Researcher: What surface of the target, a cytochrome P460 domain-containing protein, does this 74-residue minibinder cover?

Modeller: It covers strands bearing hydrophobic side chains and arginines, along with a neighbouring helical stretch and nearby loops. All structures and binding effects discussed here are computed, and none is measured.

Researcher: The target sequence is: MKFKNTLAVPAFLLAVCPAGAQPANQDIALDPDYREGVQYTTVERGNISEELYAAAETIAAARAGSAFPEGAVITMDDSRDGELHRILVMEKRAEWADLSDAGSWQFRVFSPDGSPDMNEDGARCQACHASRANDDYVFTRARMLSD

The starting binder is: FGFHSLAEDFEKIVLKKEKPEDKKYLLDLIKKFMMFIVKKNPGKSEEELEKSMDEYLEKFKKMSLKEIVKIIEQ

Folding the sequences together gives this model.
């Protein structure tokens, strides 16, 4: 609130886009070239197939026994009956450490055409990933260690 | 990520038994289920955790929510 202003503060301007008004996961963009990274594992469960991609630097951090670096991105193709159903992205930024139950990670869902699911704020993703603090919140970290 | 479909299956099971009015309660149950699985399987591989989750999910289908909560809050 700007106290030195008189009637110059329109009510709707004060309500427009305060820094905490939108979920932090909206800052995650889908890299259209994520499949050019390393496909480090495929996970299958019934009719579900999940293909996981990360940059070589991200894989190297896991192999070195290090936490994932600032800006690390892990992307998953979630397919059902052989058809891409959605794309899930997790990204690590230190600025999110106080906003996530999964350390510094935020999570976003995209449809197969790359458009974001604006109704998913990532809280359910955080709830699940919180259990893997010892793997820097990444369930598939062990899959990065072996070739 | 490999567990998101299993967590979704847990969510569906809970919603079929009682529809919580509070989204926070559902998220807390998901977190407790995952923590319970990790605690039950110390040092186990991702695949072994997934198998354990599947086994509990089959059991949970036949249980009340109160019984499920008792198990995952151990």
């Amino acid at each position: 609130m700007k106290f030195k202003n008189t009637l110059a503060v329109p009510a709707f301007l004060l309500a427009v886009c305060p820094a905490g008004a939108q979920p932090a996961n909206q800052d995650i963009a889908l890299d259209p070239d994520y499949r050019e990274g390393v496909q480090y594992t495929t996970v299958e469960r019934g009719n579900i197939s999940e293909e996981l991609y990360a940059a070589a630097e991200t894989i190297a951090a896991a192999r070195a026994g290090s936490a994932f670096p600032e800006g690390a991105v892990i992307t998953m193709d979630d397919s059902r009956d052989g058809e891409l159903h959605r794309i899930l992205v997790m990204e690590k930024r230190a600025e999110w450490a106080d906003l996530s139950d999964a350390g510094s990670w935020q999570f976003r869902v995209f449809s197969p055409d790359g458009s974001p699911d604006m109704n998913e704020d990532g809280a359910r993703c955080q709830a699940c990933h919180a259990s893997r603090a010892n793997d820097d919140y990444v369930f598939t970290r062990a899959r990065m260690l072996s070739d | 990520f490999g567990f998101h479909s299993l967590a979704e299956d847990f969510e569906k099971i809970v919603l079929k038994k009682e529809k919580p009015e509070d989204k926070k309660y559902l998220l807390d149950l998901i977190k407790k289920f995952m923590m319970f699985i990790v605690k039950k399987n110390p040092g186990k591989s991702e695949e072994e955790l997934e198998k354990s989750m599947d086994e509990y999910l089959e059991k949970f289908k036949k249980m009340s929510l109160k019984e499920i909560v008792k198990i995952i809050e151990q």

Each variant is built on and compared with the best design so far, the reference. How does predicted affinity change with L6S+D54E in the binder?

Modeller: Predicted affinity holds steady, so the starting design remains the reference. Leu6 in helix 1 rests against target Arg45, and Asp54 in helix 3 forms a salt bridge with it. Ser6 loses that contact and Glu54 only grazes the arginine, but binder Glu50 now lies against it, which may compensate.

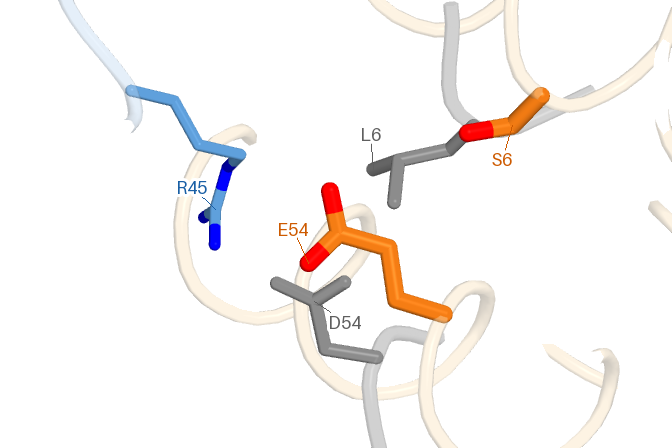
L6S+D54E beside target Arg45, with old side chains gray, new ones orange and target residues blue. Dashes in these pictures mark polar contacts in a single prediction; a bond that most other predictions lack is treated as absent in the text.

Researcher: If we introduce L27V+M35F, should we expect the binder to improve?

Modeller: Yes, improvement is expected, and this becomes the reference. In helix 2, Val27 keeps leucine's contacts with target Ala123 and Arg124. Phe35 reaches target Ala130 as well as Ser131, which methionine already touches, while binder Ile30 loses target Ala127. The broad ring may cover these small residues better, though the mutations' effects cannot be separated here.

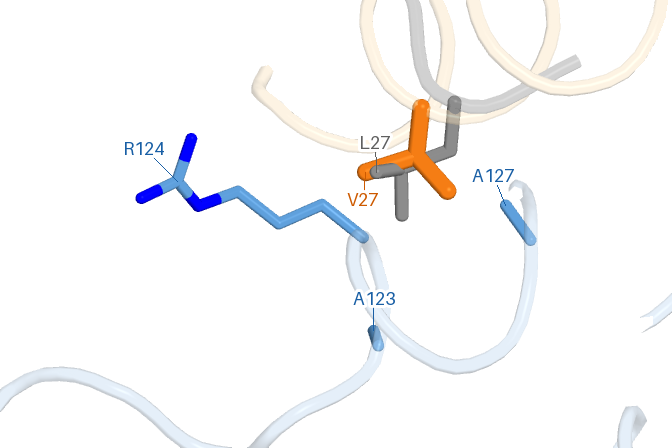
L27V beside target Ala123, Arg124 and Ala127.

Researcher: Would you rate F1W+F3L as positive, negative or null for affinity?

Modeller: Negative, by prediction, so neither mutation stays. In the binder's N-terminal loop, Phe1 nestles among target Leu52, Ile74, Met76, Met90 and His129. Trp1 instead meets target Val43 and Thr140, while Leu3 preserves Phe3's contact with target Phe139. Leaving the hydrophobic cluster is a plausible cause, although both positions change together.

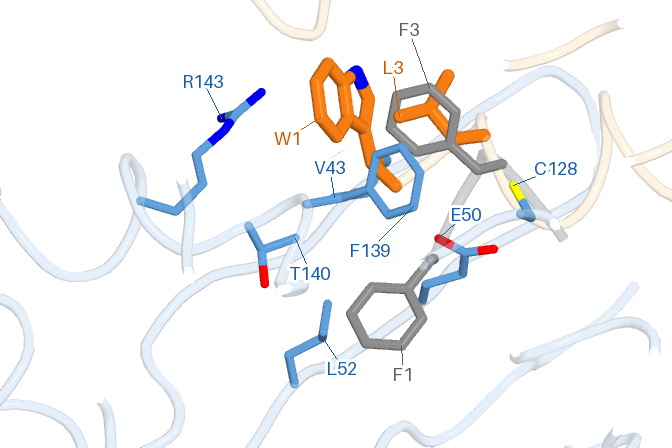
F1W+F3L with nearby target residues, including Val43, Leu52, Phe139 and Thr140.

Researcher: Does F3P strengthen the binder's hold on the target?

Modeller: Yes, it strengthens predicted binding and is carried forward. Both phenylalanine and proline lie against target Phe139, so the contacts do not explain the gain. Proline restricts the backbone and might steady the binder's loop.

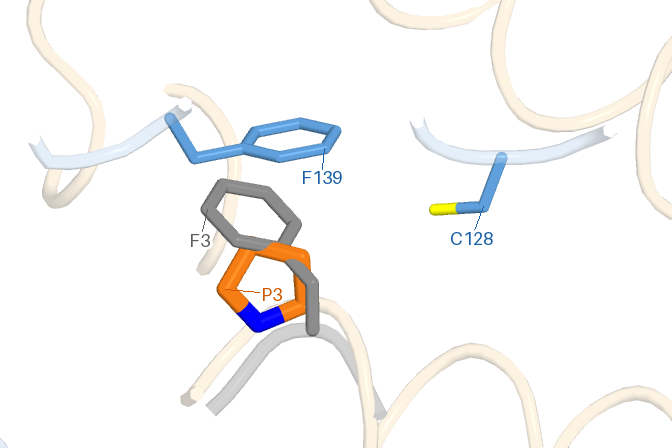
F3P beside target Cys128 and Phe139.

Researcher: What is the impact of F35M+E46D on binding strength?

Modeller: Predicted binding strength decreases sharply, and the reference stands. Returning to Met35 keeps target Ser131 but gives up Ala130. In helix 3, Glu46 pairs with target Arg143, whereas the shorter Asp46 pairs with target Arg132 and touches Phe139. The lost ring, the redirected salt bridge or both could be responsible.

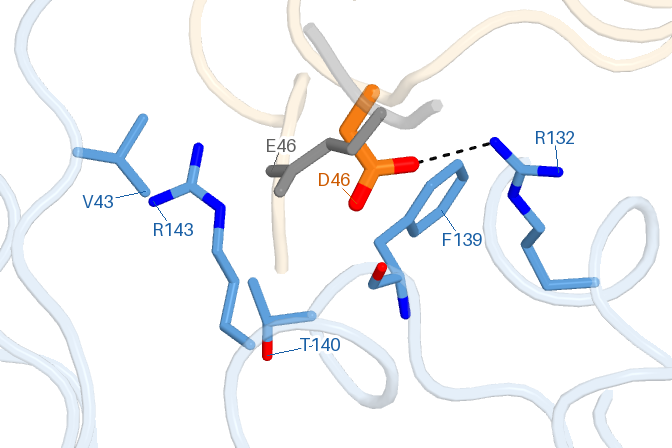
E46D with nearby target residues, including Arg132, Phe139 and Arg143.

Researcher: How does the K66E variant bind compared with the reference?

Modeller: It is predicted to bind much as the reference does, and is not kept. Neither lysine nor glutamate at this helix 4 position makes a lasting target contact, which probably explains why reversing the charge matters little. Binder His4 picks up target Met76, without evident benefit.

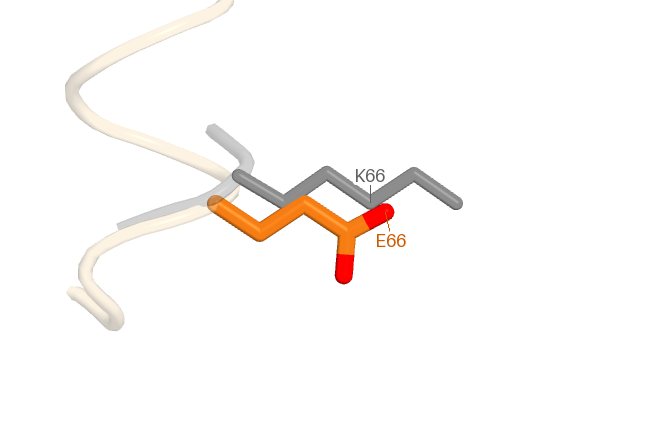
K66E, with no target residue close enough to be drawn.

Researcher: What happens to predicted affinity with F1W alone?

Modeller: Predicted affinity falls, so Phe1 stays. Its contacts with target Leu52, Met76 and His129 give way to tryptophan's contacts with target Glu44 and Arg45. Both Trp1 variants leave the hydrophobic cluster, suggesting that the larger ring fits poorly there.

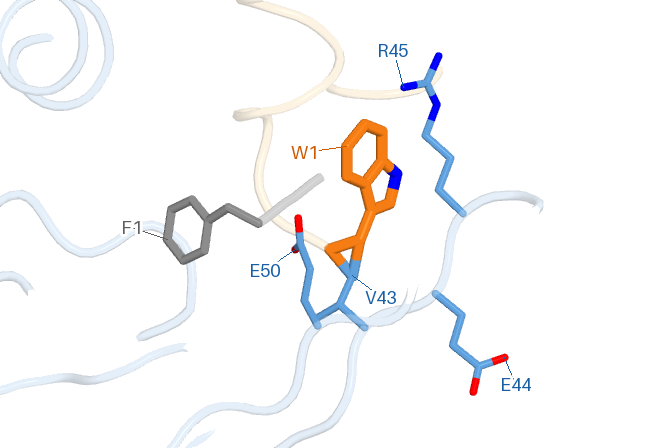
F1W near target Val43, Glu44, Arg45 and Glu50, with the old binder laid onto the new pose.

Researcher: Should we expect K31V to improve the binder?

Modeller: No, expect a decline, so Lys31 is retained. From helix 2, it touches target Ala127 and forms a salt bridge with target Asp101. Valine keeps only the alanine contact. Elsewhere, binder Glu8 and Glu11 lose their bridges to target Arg124, binder His4 loses its hydrogen bond to target Arg86, and Glu8 approaches the like charge of target Asp78. These changes seem to outweigh new contacts from binder Val38 to target Ser131 and from binder Lys44 to target Arg132.

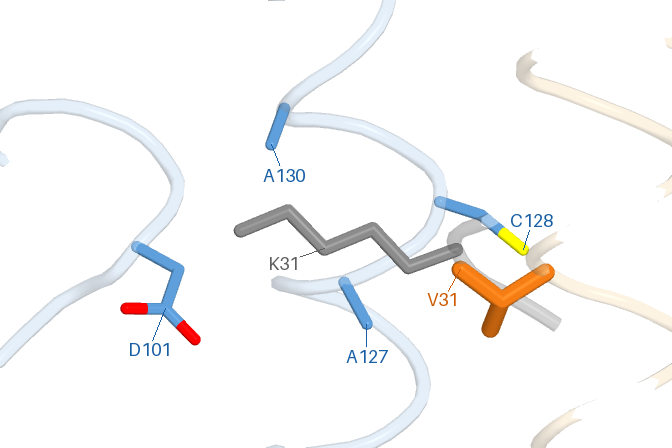
K31V beside target Asp101, Ala127, Cys128 and Ala130.

Researcher: Is H4Q positive, negative or null for affinity?

Modeller: Positive, according to the predictions, and it joins the reference. His4 in helix 1 hydrogen-bonds to target Arg86 and touches Leu88. Gln4 gives up that bond and sits against target Met76 and Leu88, while binder Phe1 gains target Thr75. The flexible glutamine may let this end of the binder settle better onto the strands.

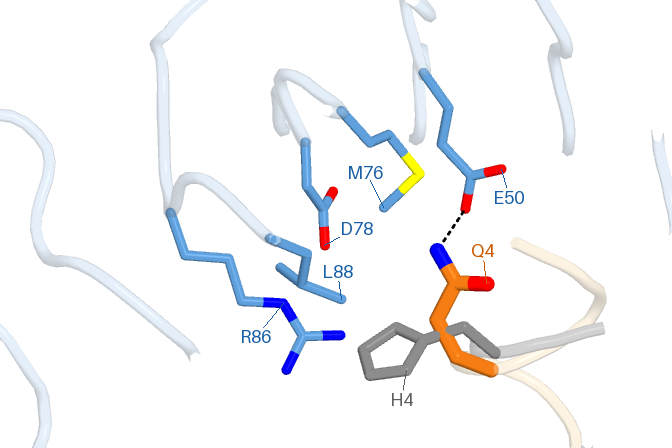
H4Q with nearby target residues, including Met76, Arg86 and Leu88.

Researcher: Does M34A strengthen binding?

Modeller: Yes, modelled binding strengthens, and Ala34 is kept. Met34 in helix 2 touches target Cys128 and Phe139, while alanine reaches only Cys128. However, binder Glu46 now meets target Phe139, and binder Leu49 meets target Arg132. Removing bulk may give helix 3 room to approach.

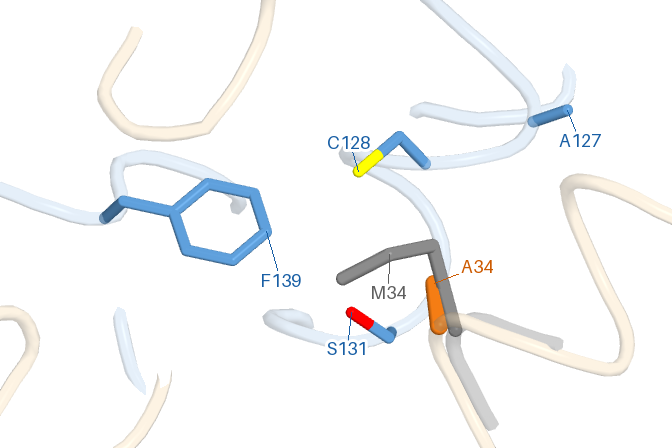
M34A beside target Ala127, Cys128, Ser131 and Phe139.

Researcher: How does E47Q affect binding strength?

Modeller: Computed binding strength is essentially unaffected, so the reference is unchanged. Glutamate and glutamine at this helix 3 position both merely brush target Arg143, so the charge probably contributes little.

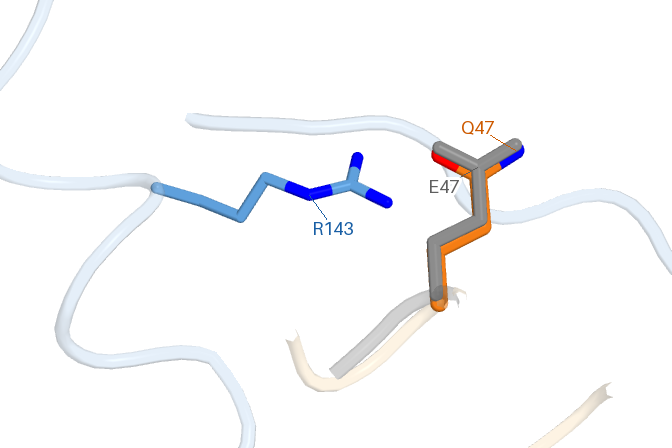
E47Q beside target Arg143.

Researcher: How does the E8D+D9Q variant compare with the reference?

Modeller: It is expected to bind about as tightly, and is not adopted. In helix 1, Asp8 preserves Glu8's salt bridges to target Arg86 and Arg124, though it no longer lies along Arg124. Gln9 loses Asp9's bridge to target Arg45. That bridge looks dispensable, unless the mutations offset each other.

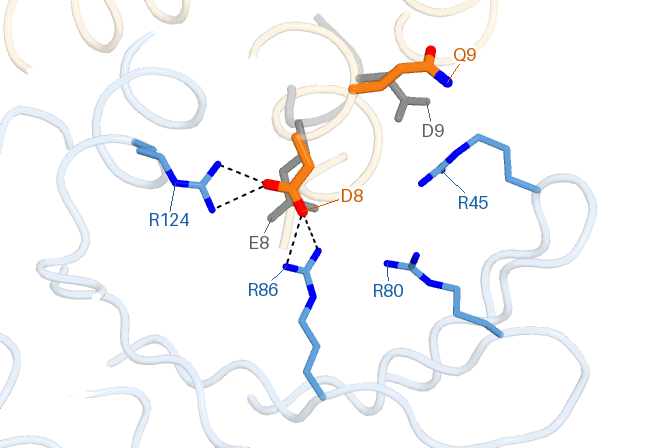
E8D+D9Q beside target Arg45, Arg80, Arg86 and Arg124.

Researcher: What change in predicted affinity follows from F35H?

Modeller: Predicted affinity falls, and Phe35 stays. Phenylalanine covers target Ala130 and Ser131, whereas histidine only skims Ser131. A smaller, more polar ring appears to be a poor substitute on this patch.

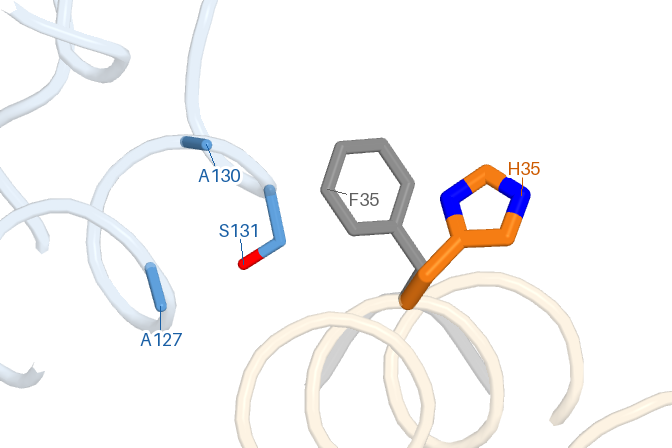
F35H beside target Ala127, Ala130 and Ser131.

Researcher: Would you expect an improvement from K23G+K44L?

Modeller: No, expect a decline, so both lysines remain. Gly23 in helix 2 loses lysine's salt bridge to target Asp121. Binder position 44, in a loop, hardly reaches target Arg132 with either side chain, and binder Val38 gains target Ser131. The lost bridge and glycine's tendency to loosen helices are plausible causes, but neither mutation is isolated.

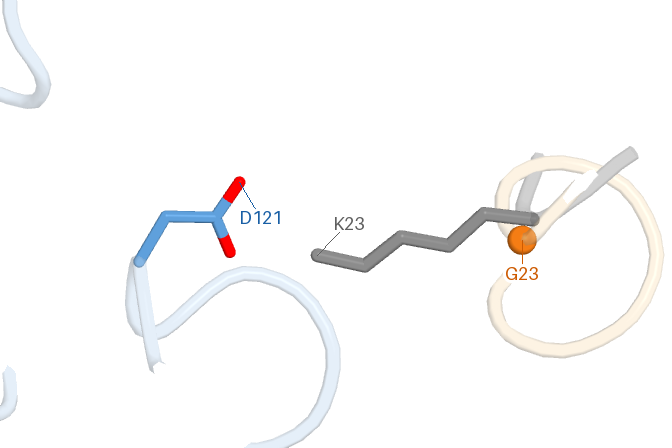
K23G beside target Asp121.

Researcher: How would you rate F35D for affinity?

Modeller: The prediction is negative, and the reference stands. Aspartate loses phenylalanine's contact with target Ala130 and scarcely meets Ser131. Binder Lys31 also loses its bridge to target Asp101. A short, charged side chain probably offers too little nonpolar surface here.

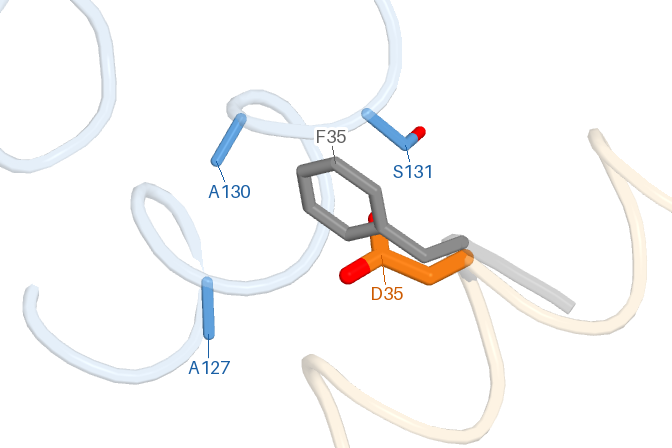
F35D beside target Ala127, Ala130 and Ser131.

Researcher: Does F35K tighten the binder's hold?

Modeller: No, predicted binding gets weaker, so Phe35 is kept. Despite its length, lysine also misses target Ala130 and only grazes Ser131. Since histidine and both charges do worse, the likely issue is the loss of a broad hydrophobic face.

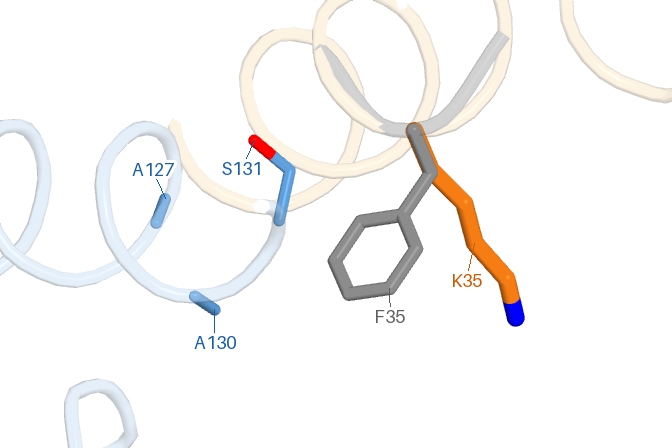
F35K beside target Ala127, Ala130 and Ser131.

Researcher: What does D9W do to binding strength?

Modeller: Predicted binding strength is about the same, so Asp9 stays. Trp9 finds no stable target contact, and the bridges from binder Asp9 and Asp54 to target Arg45 disappear. Binder Glu50 pairs with that arginine instead, while target Phe139 gains a backbone hydrogen bond with binder Phe1 and a contact with binder Leu49. These gains may balance the losses.

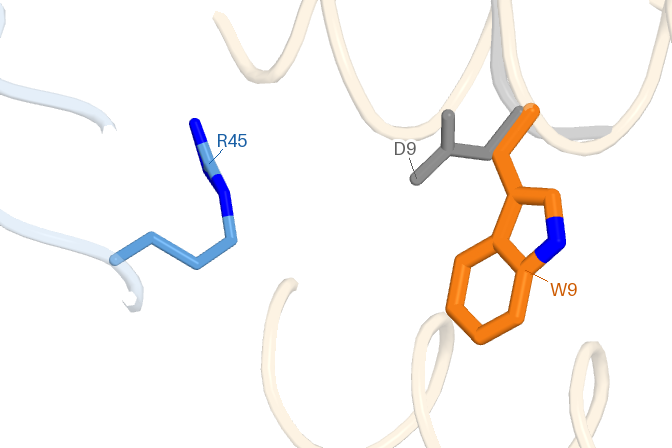
D9W beside target Arg45.

Researcher: Which design is best overall?

Modeller: The one carrying F3P+H4Q+L27V+M34A+M35F. It is predicted to be far better than the start, with a confidently modelled interface. Its sequence is: FGPQSLAEDFEKIVLKKEKPEDKKYLVDLIKKFAFFIVKKNPGKSEEELEKSMDEYLEKFKKMSLKEIVKIIEQ

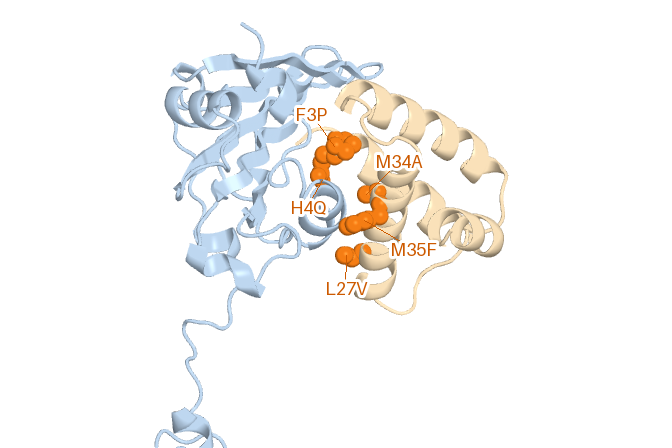
The whole final complex, with the target pale blue, the binder pale orange and side chains that differ from the start as orange spheres.

Researcher: What does this target want from a binder?

Modeller: The predictions favor phenylalanine at binder position 1, among target Leu52, Ile74, Met76 and Met90, and at position 35, over target Ala130 and Ser131. They also favor compact Pro3 and Ala34 near target Cys128, and Gln4 against target Leu88. Binder Val27 fits, though its own contribution is unknown.

Around these, the favored design pairs opposite charges: binder Lys31 with target Asp101 and, on less direct evidence, binder Lys23 with target Asp121 and binder Glu46 with target Arg143. Acidic side chains at binder positions 8 and 11 face target Arg124. Binder positions 9, 47 and 66 appear tolerant, as does the choice of partner for target Arg45.

The predictions argue against tryptophan at binder position 1, histidine or charged residues at 35, valine at 31 and methionine's bulk at 34. Gly23 and Asp46 in the binder also deserve caution, although each appears only alongside another mutation.